The target is GatD, the glutamine-hydrolyzing subunit of lipid II isoglutaminyl synthase from Actinomycetota.

Target sequence: MTVTFLHLFPQQLGLNGETGNLDCLVKRLQWSGIEARVVVFDGSSSIPENIDAVFIGSGTLAGALEALERLGDQQGRLRELASEGVPFFALGLGWEILGESIQLLDGKLITGSGIFPSRSVRTKERASAECFGFDDFDNLTTGYANHSAEIELFEGVHPLIQLKAGFGNSSMSFAGLRPSEGLIAGNLMASRLNGPLLPLNPHLADQFLDLVSKKSRFSYRQESKEAEKADSYATRARIELSQRLAR

Starting nanobody, numbered sequentially along the chain: QVQLVESVGGLVQPGDSLRLSCAASGPTYSIKTMAWFRQVPGKEREFVSHIGIEGNTRYADSVEGRFTISRDSAKRTVYLQMNTLAPEDTAAYYCAAIFLSYVPYREPENYDSWGQGTLVTVSS

The two are predicted to dock like this:
Amino acid sequence: MTVTFLHLFPQQLGLNGETGNLDCLVKRLQWSGIEARVVVFDGSSSIPENIDAVFIGSGTLAGALEALERLGDQQGRLRELASEGVPFFALGLGWEILGESIQLLDGKLITGSGIFPSRSVRTKERASAECFGFDDFDNLTTGYANHSAEIELFEGVHPLIQLKAGFGNSSMSFAGLRPSEGLIAGNLMASRLNGPLLPLNPHLADQFLDLVSKKSRFSYRQESKEAEKADSYATRARIELSQRLAR
Amino acid sequence: QVQLVESVGGLVQPGDSLRLSCAASGPTYSIKTMAWFRQVPGKEREFVSHIGIEGNTRYADSVEGRFTISRDSAKRTVYLQMNTLAPEDTAAYYCAAIFLSYVPYREPENYDSWGQGTLVTVSS
């Protein structure tokens, strides 16, 4: 079996090492003896059959809005894939355009694809900081926030990470409450953390690949020597970052 | 295969301390967390504590403040320091390891390897 990733708009949404995230997913499958391939979607053709997972990276607002326009009539096809349980991993503005809407600084509302249960409001201020926190399984999770938007998750939708330091989905934290970051809902995963996110936090990569394995009915357990080596470096990096931030 | 071996437990008085160890051998690179569970005959295994690969620790409410989990990475050994022991702590204690980073660590069914268990008795 070959696992097929649909990579949305690498030209418009490929800034800040976003291809490193998809490469991490592909490599982890290959290290486990599972073949993987990537099909690019740039808006010039229809989305093919037999997509096992969808990936979309981040970029500039202009690039993201161009990508949303190029999605055109294929937005319906993406919604079908999501409704069928095909896993999606969405980063930054790629996440925002697949949400319900984006409100621009002038108040104009851009309708998103409606796949992710979230909405975003662009802000004048840029949130820029190193971040660390924990996922639901108590894995240390780290990265770098660099965005200009508030993201509201729909009621009952679970964040991906509870932060201890840095900027998350919303600046509307109350005193004593920890900010939250990202989204996990069914087979949808999203975050705005950079690093690149997945090489730095391979537990998130493996969580996503587990979703793909269940949907596409293959066995996935990461036990390779290649992962052992890469993950040891990632673990050391996360510990050093979190210790720096805790001082 | 990962193998886990607990130290010998013991019989102690209320208020005493006891330290358990768990040595891991084999392909230990697959371990994502190590934990201690305990079991009283006729009851289900109960989560006690875990330590993740980053060194973060969590405890059951019943032992927090009294028990401490720690790790010696060089010896691939995890310890459970049990202070202020009470008769309610009497149980068979099990060391366990989980190989998946995306399953709940408080649920014994998610653990891939288990030690043989060791009895700790706190006299009443």

All structures and binding effects described here come from computation, not measurement.

What does Arg58Leu/Leu100Val/Tyr105Gly do to the starting nanobody, the first parent? Its Arg58 forms a salt bridge with the target's Asp138, Leu100 rests against target Arg221, and Tyr105 lies on target Phe137 and Asp138.

Result: The mutant is computed to be strongly unfavorable, and it has no reliable placement on the target. Removing a charge pair and an aromatic ring while shortening a third side chain may take away too much support.

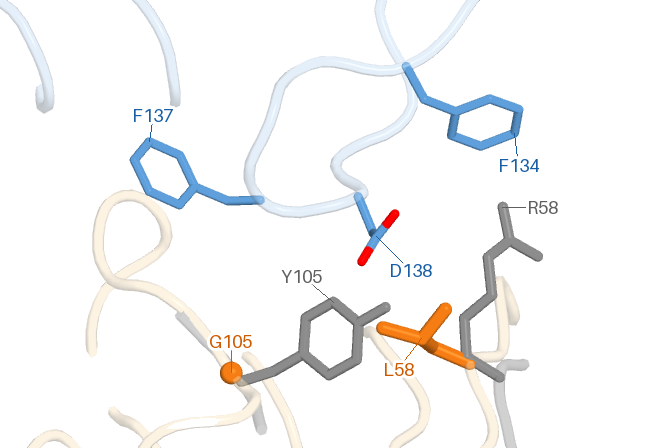
Arg58Leu and Tyr105Gly near target Phe134, Phe137 and Asp138, with old side chains gray, new ones orange and target residues blue. Each close-up shows one of several predicted models, with close polar atoms joined by dashes; the text counts only contacts that most of the models share.

How does Arg58Leu/Ser101Tyr compare with the same parent? Arg58 pairs with target Asp138, while Ser101 in CDR3 touches target His203 and hydrogen-bonds through its backbone to target Asn139.

Result: This pair is computed to be unfavorable. Leu58 still touches Asp138 but cannot form a salt bridge. Tyr101 keeps the backbone bond, contacts target Pro202, His203 and Asp206, and hydrogen-bonds to Asp231. The lost charge pair may outweigh those gains in this setting, though the effects are not separated.

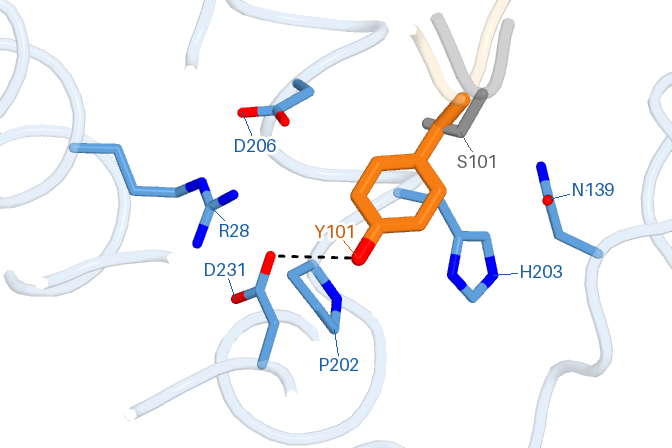
Ser101Tyr with target Asn139, Pro202, His203, Asp206 and Asp231.

What happens with Tyr102Leu/Pro104Val/Asp112Pro, all in CDR3? The parent's Tyr102 lies against target Phe137, Asp206, Gln207 and Asp210. Pro104 also meets Phe137, and Asp112 forms a salt bridge with target Arg221.

Result: The combination is computed to be highly unfavorable, with no dependable bound structure. Besides losing a ring and a charge, the loop loses a proline at one site and gains one at another, which could alter its shape.

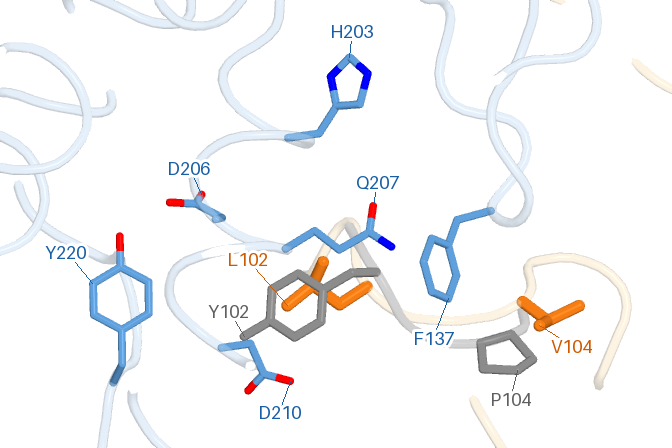
Tyr102Leu and Pro104Val beside target Phe137, Asp206, Gln207 and Asp210.

What is the effect of Glu54Trp/Tyr102Phe/Pro104Ile? Glu54 in CDR2 touches target Leu140 and Ile239 and forms a salt bridge with Arg238. Tyr102 and Pro104 share target Phe137.

Result: Again the change is computed to be strongly unfavorable, and the binding position is uncertain. Tryptophan's bulk, the missing hydroxyl or the loss of proline's rigidity could each contribute.

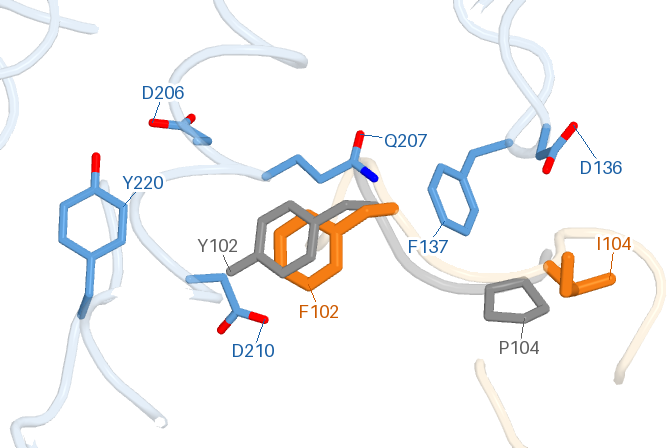
Tyr102Phe and Pro104Ile near target Phe137, Asp206, Gln207 and Asp210.

How does Ser30Arg/Glu54Asp/Ser101Tyr fare? In the parent, Ser30 of CDR1 has no consistent partner, Glu54 reaches target Leu140, Arg238 and Ile239, and Ser101 meets target Asn139 and His203.

Result: This mutant is computed to be favorable and becomes the parent. Arg30 forms a salt bridge with target Glu223. The shorter Asp54 gives up Arg238 and Ile239 but stays against Leu140 and hydrogen-bonds to its backbone. Tyr101 again spreads over Pro202, His203 and Asp206 and bonds to Asp231. The new charge pair and broader ring contact plausibly account for the gain, but no substitution can be credited alone.

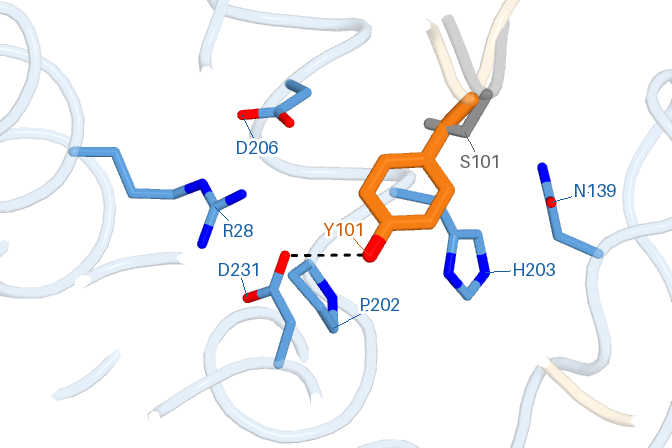
Ser101Tyr among target Asn139, Pro202, His203, Asp206 and Asp231.

What follows from Tyr102Phe/Tyr105Phe, which removes only the hydroxyl groups? The parent's Tyr102 sits between target Phe137 and the helix bearing Asp206, Gln207 and Asp210. Tyr105 touches target Phe137 and Asp138.

Result: The pair is computed to be very unfavorable. Both phenylalanines keep the same neighbors, so the contacts do not explain the drop. One or both hydroxyls may suit these polar surroundings.

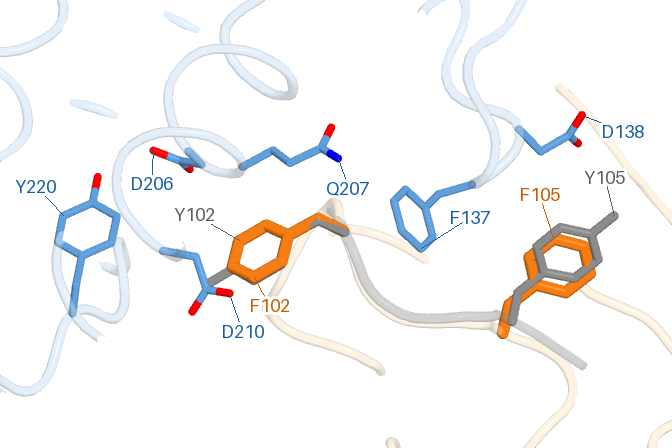
Tyr102Phe and Tyr105Phe with target Phe137, Asp138, Asp206, Gln207 and Asp210.

How does the nanobody respond to Tyr101Ile/Tyr102Arg? The parent's adjacent tyrosines cover target Phe137 and the stretch from Pro202 to Asp210, and Tyr101 bonds to target Asn139 and Asp231.

Result: These substitutions are computed to be strongly unfavorable, and no convincing complex emerges. Arginine might seem a match for the nearby aspartates, but any attraction apparently fails to make up for replacing both rings.

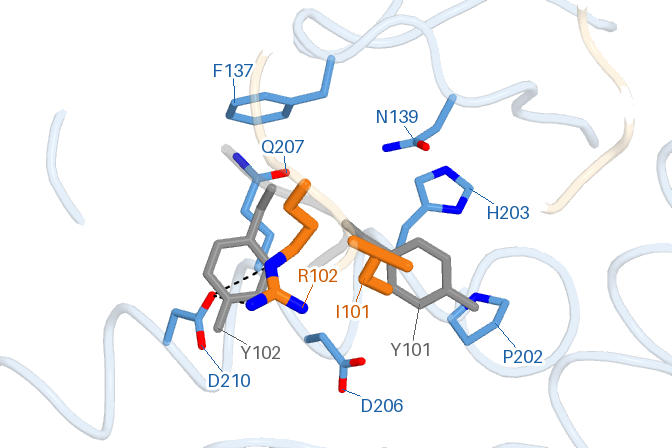
Tyr101Ile and Tyr102Arg near target Phe137, Pro202, His203, Asp206 and Asp210.

What does Asn56Ser/Pro104Ser/Asp112Thr do? The parent's Asn56 touches target Phe134 and hydrogen-bonds to both the backbone and side chain of Asp138. Pro104 rests on target Phe137, and Asp112 pairs with target Arg221.

Result: The effect is computed to be heavily unfavorable. Ser56 retains only the bond to the Asp138 backbone, Ser104 just grazes Phe137, and Thr112 has no lasting partner. The nanobody's His50 also stops packing against Asp138. These small polar side chains seem to thin the interface in several places at once.

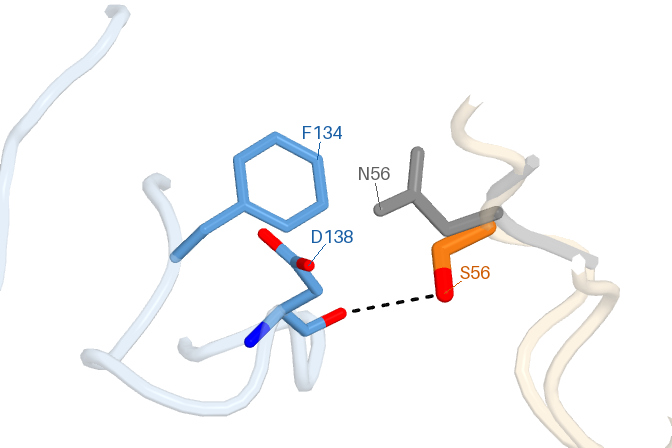
Asn56Ser beside target Phe134 and Asp138.

What comes of Asp54Tyr/Asn56Arg/Tyr102Asp? The parent's Asp54 and Asn56 hydrogen-bond to the target backbone at Leu140 and Asp138, respectively, while Tyr102 lies against target Phe137, Asp206, Gln207 and Asp210.

Result: Together they are computed to be strongly unfavorable, leaving no trustworthy placement. Asp102 would bring negative charge toward the target's aspartates, and the larger CDR2 side chains may not fit along its strand.

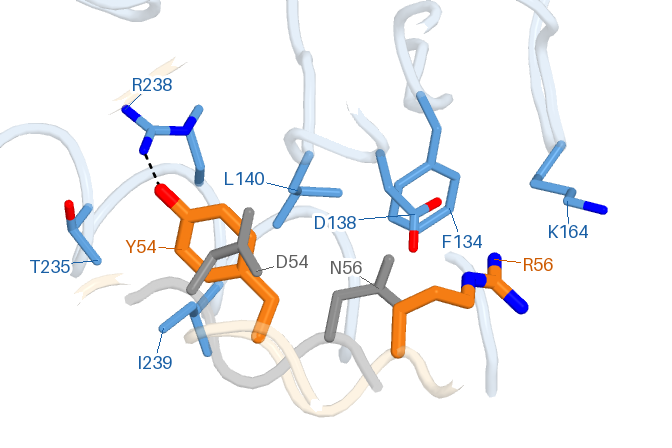
Asp54Tyr and Asn56Arg near target Phe134, Asp138, Leu140, Arg238 and Ile239.

How does Gly55Leu/Arg58Leu/Phe99Tyr compare? In the parent, Gly55 makes no regular contact, Arg58 forms its salt bridge with target Asp138, and Phe99 only brushes target Arg221.

Result: The set is computed to be favorable and is carried forward. Leu55 finds a hydrophobic partner in target Ile239, Leu58 stays against Asp138, and Tyr99 meets target Glu223. Elsewhere, the nanobody's Tyr29 gains Ser224, Lys32 bonds to the Gln222 backbone, and Tyr101 packs against Asn139, while Tyr105 leaves Phe137. Arg58Leu also appeared in unfavorable mutants, so it may simply be tolerated here because of gains elsewhere.

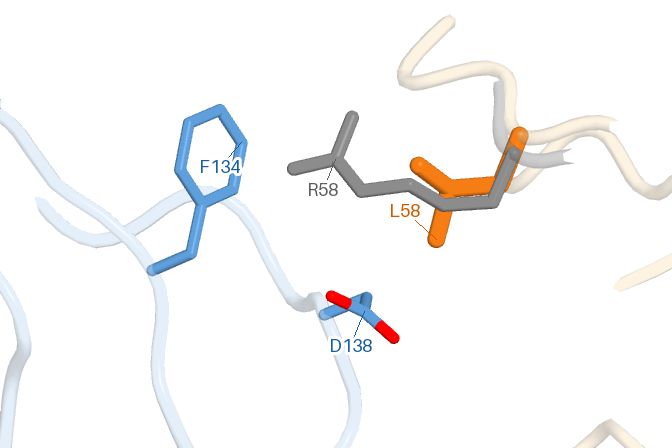
Arg58Leu next to target Phe134 and Asp138.

What happens with Asn56Leu/Leu58Tyr/Asp112Ala? In this parent, Asn56 touches target Phe134 and bonds to the Asp138 backbone, Leu58 rests on that same aspartate, and Asp112 pairs with target Arg221.

Result: This mutant is computed to be sharply unfavorable. Leu56 keeps Phe134 but loses the hydrogen bond, and Ala112 has no steady partner. Tyr58 bonds to the Asp138 backbone and Tyr105 to target Asn139, yet packing is lost between Leu55 and Ile239, Leu100 and Arg221, and Tyr101 and Asn139. The new bonds apparently cannot offset the missing salt bridge and looser fit.

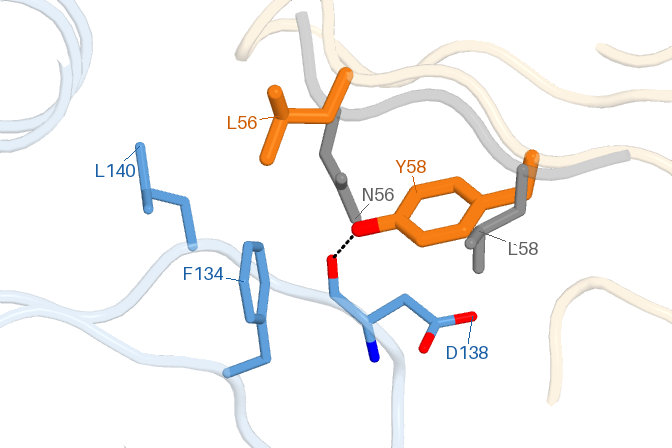
Asn56Leu and Leu58Tyr with target Phe134, Asp138 and Leu140.

What is the effect of Thr33Ser/Ile98Lys? Neither the parent's Thr33 in CDR1 nor its Ile98 in CDR3 is in sustained contact with the target.

Result: The pair is computed to be favorable, giving a new parent. Neither new residue makes a steady contact either, so the interface offers no direct explanation. An influence on loop shape or overall charge is possible.

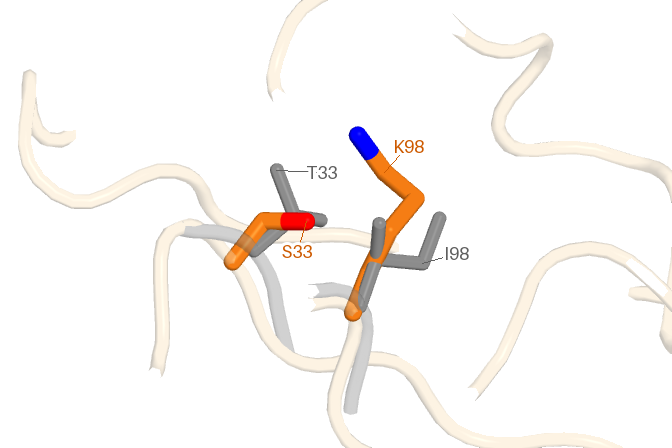
Thr33Ser and Ile98Lys, with no target residue near enough to be drawn.

How does Tyr29Ile/Tyr99Leu/Tyr102Ile fare? The parent's Tyr29 lies along target Glu223, Ser224, Lys225 and Glu228. Tyr99 also touches Glu223, and Tyr102 occupies its site by target Phe137 and Asp206.

Result: The exchange is computed to be strongly unfavorable, with no settled binding position. Aliphatic side chains probably suit these largely polar surfaces less well than tyrosine, which combines a flat ring with a polar tip.

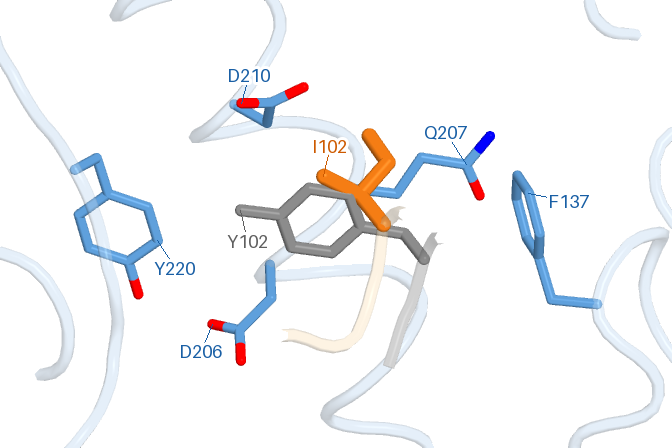
Tyr102Ile, laid onto the parent's pose, near target Phe137, Asp206, Gln207 and Asp210.

What does Arg30Ser/Tyr101Ser, a return to the starting residues, do? The parent's Arg30 forms a salt bridge with target Glu223. Tyr101 contacts target Asn139, Pro202, His203 and Asp206 and bonds to Asp231.

Result: The reversal is computed to be unfavorable, and the parent stays. Ser30 touches Glu223 without the charge pairing, and Ser101 keeps only its backbone bond to Asn139. This supports the value of Arg30 and Tyr101 together without showing which matters more.

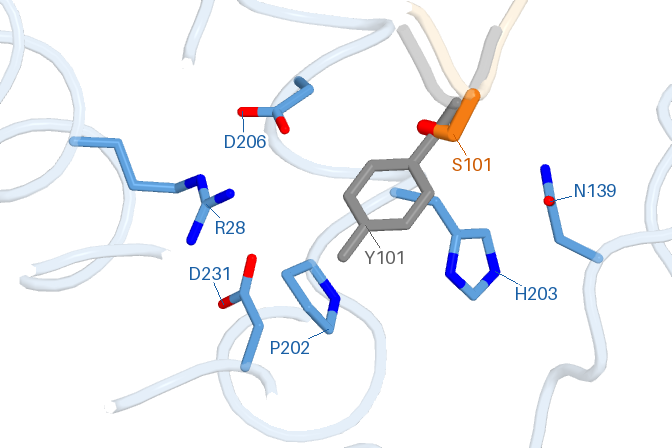
Tyr101Ser with target Asn139, Pro202, His203, Asp206 and Asp231.

The best design carries Ser30Arg/Thr33Ser/Glu54Asp/Gly55Leu/Arg58Leu/Ile98Lys/Phe99Tyr/Ser101Tyr. It is computed to be far more favorable than the starting nanobody, with a confidently modelled interface.

Final sequence: QVQLVESVGGLVQPGDSLRLSCAASGPTYRIKSMAWFRQVPGKEREFVSHIGIDLNTLYADSVEGRFTISRDSAKRTVYLQMNTLAPEDTAAYYCAAKYLYYVPYREPENYDSWGQGTLVTVSS

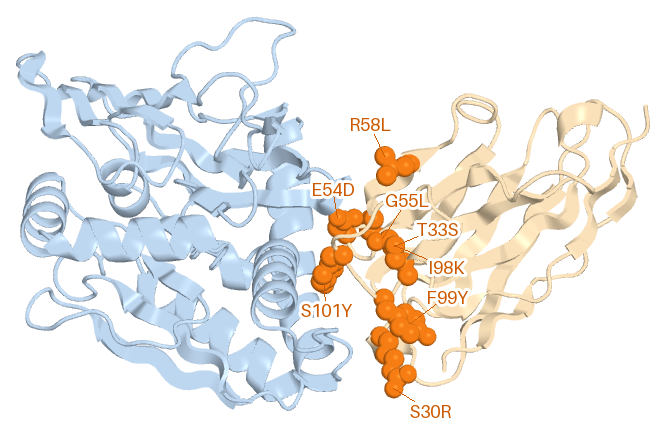
The final complex, with the target pale blue, the nanobody pale orange and side chains that differ from the start as orange spheres.

For this target, the predictions favor a tyrosine-rich CDR3. Tyr101 and Tyr102 cover the target's Pro202 to Asp210 stretch, Pro104 rests on Phe137, and Tyr105 meets Asp138. In CDR2, they favor compact polar residues, Asp54 and Asn56, that bond to the target backbone at Leu140 and Asp138, with hydrophobic Leu55 against Ile239. Around target Arg221 to Glu228, they favor tyrosines at 29 and 99 and complementary charges, with Arg30 facing Glu223 and Asp112 facing Arg221.

The predictions argue against replacing Tyr102, Pro104 or Tyr105, putting bulky rings at 54, changing Asn56 or removing the charge at 112. Each of these was tried only alongside other substitutions, so the warnings rest on recurring patterns.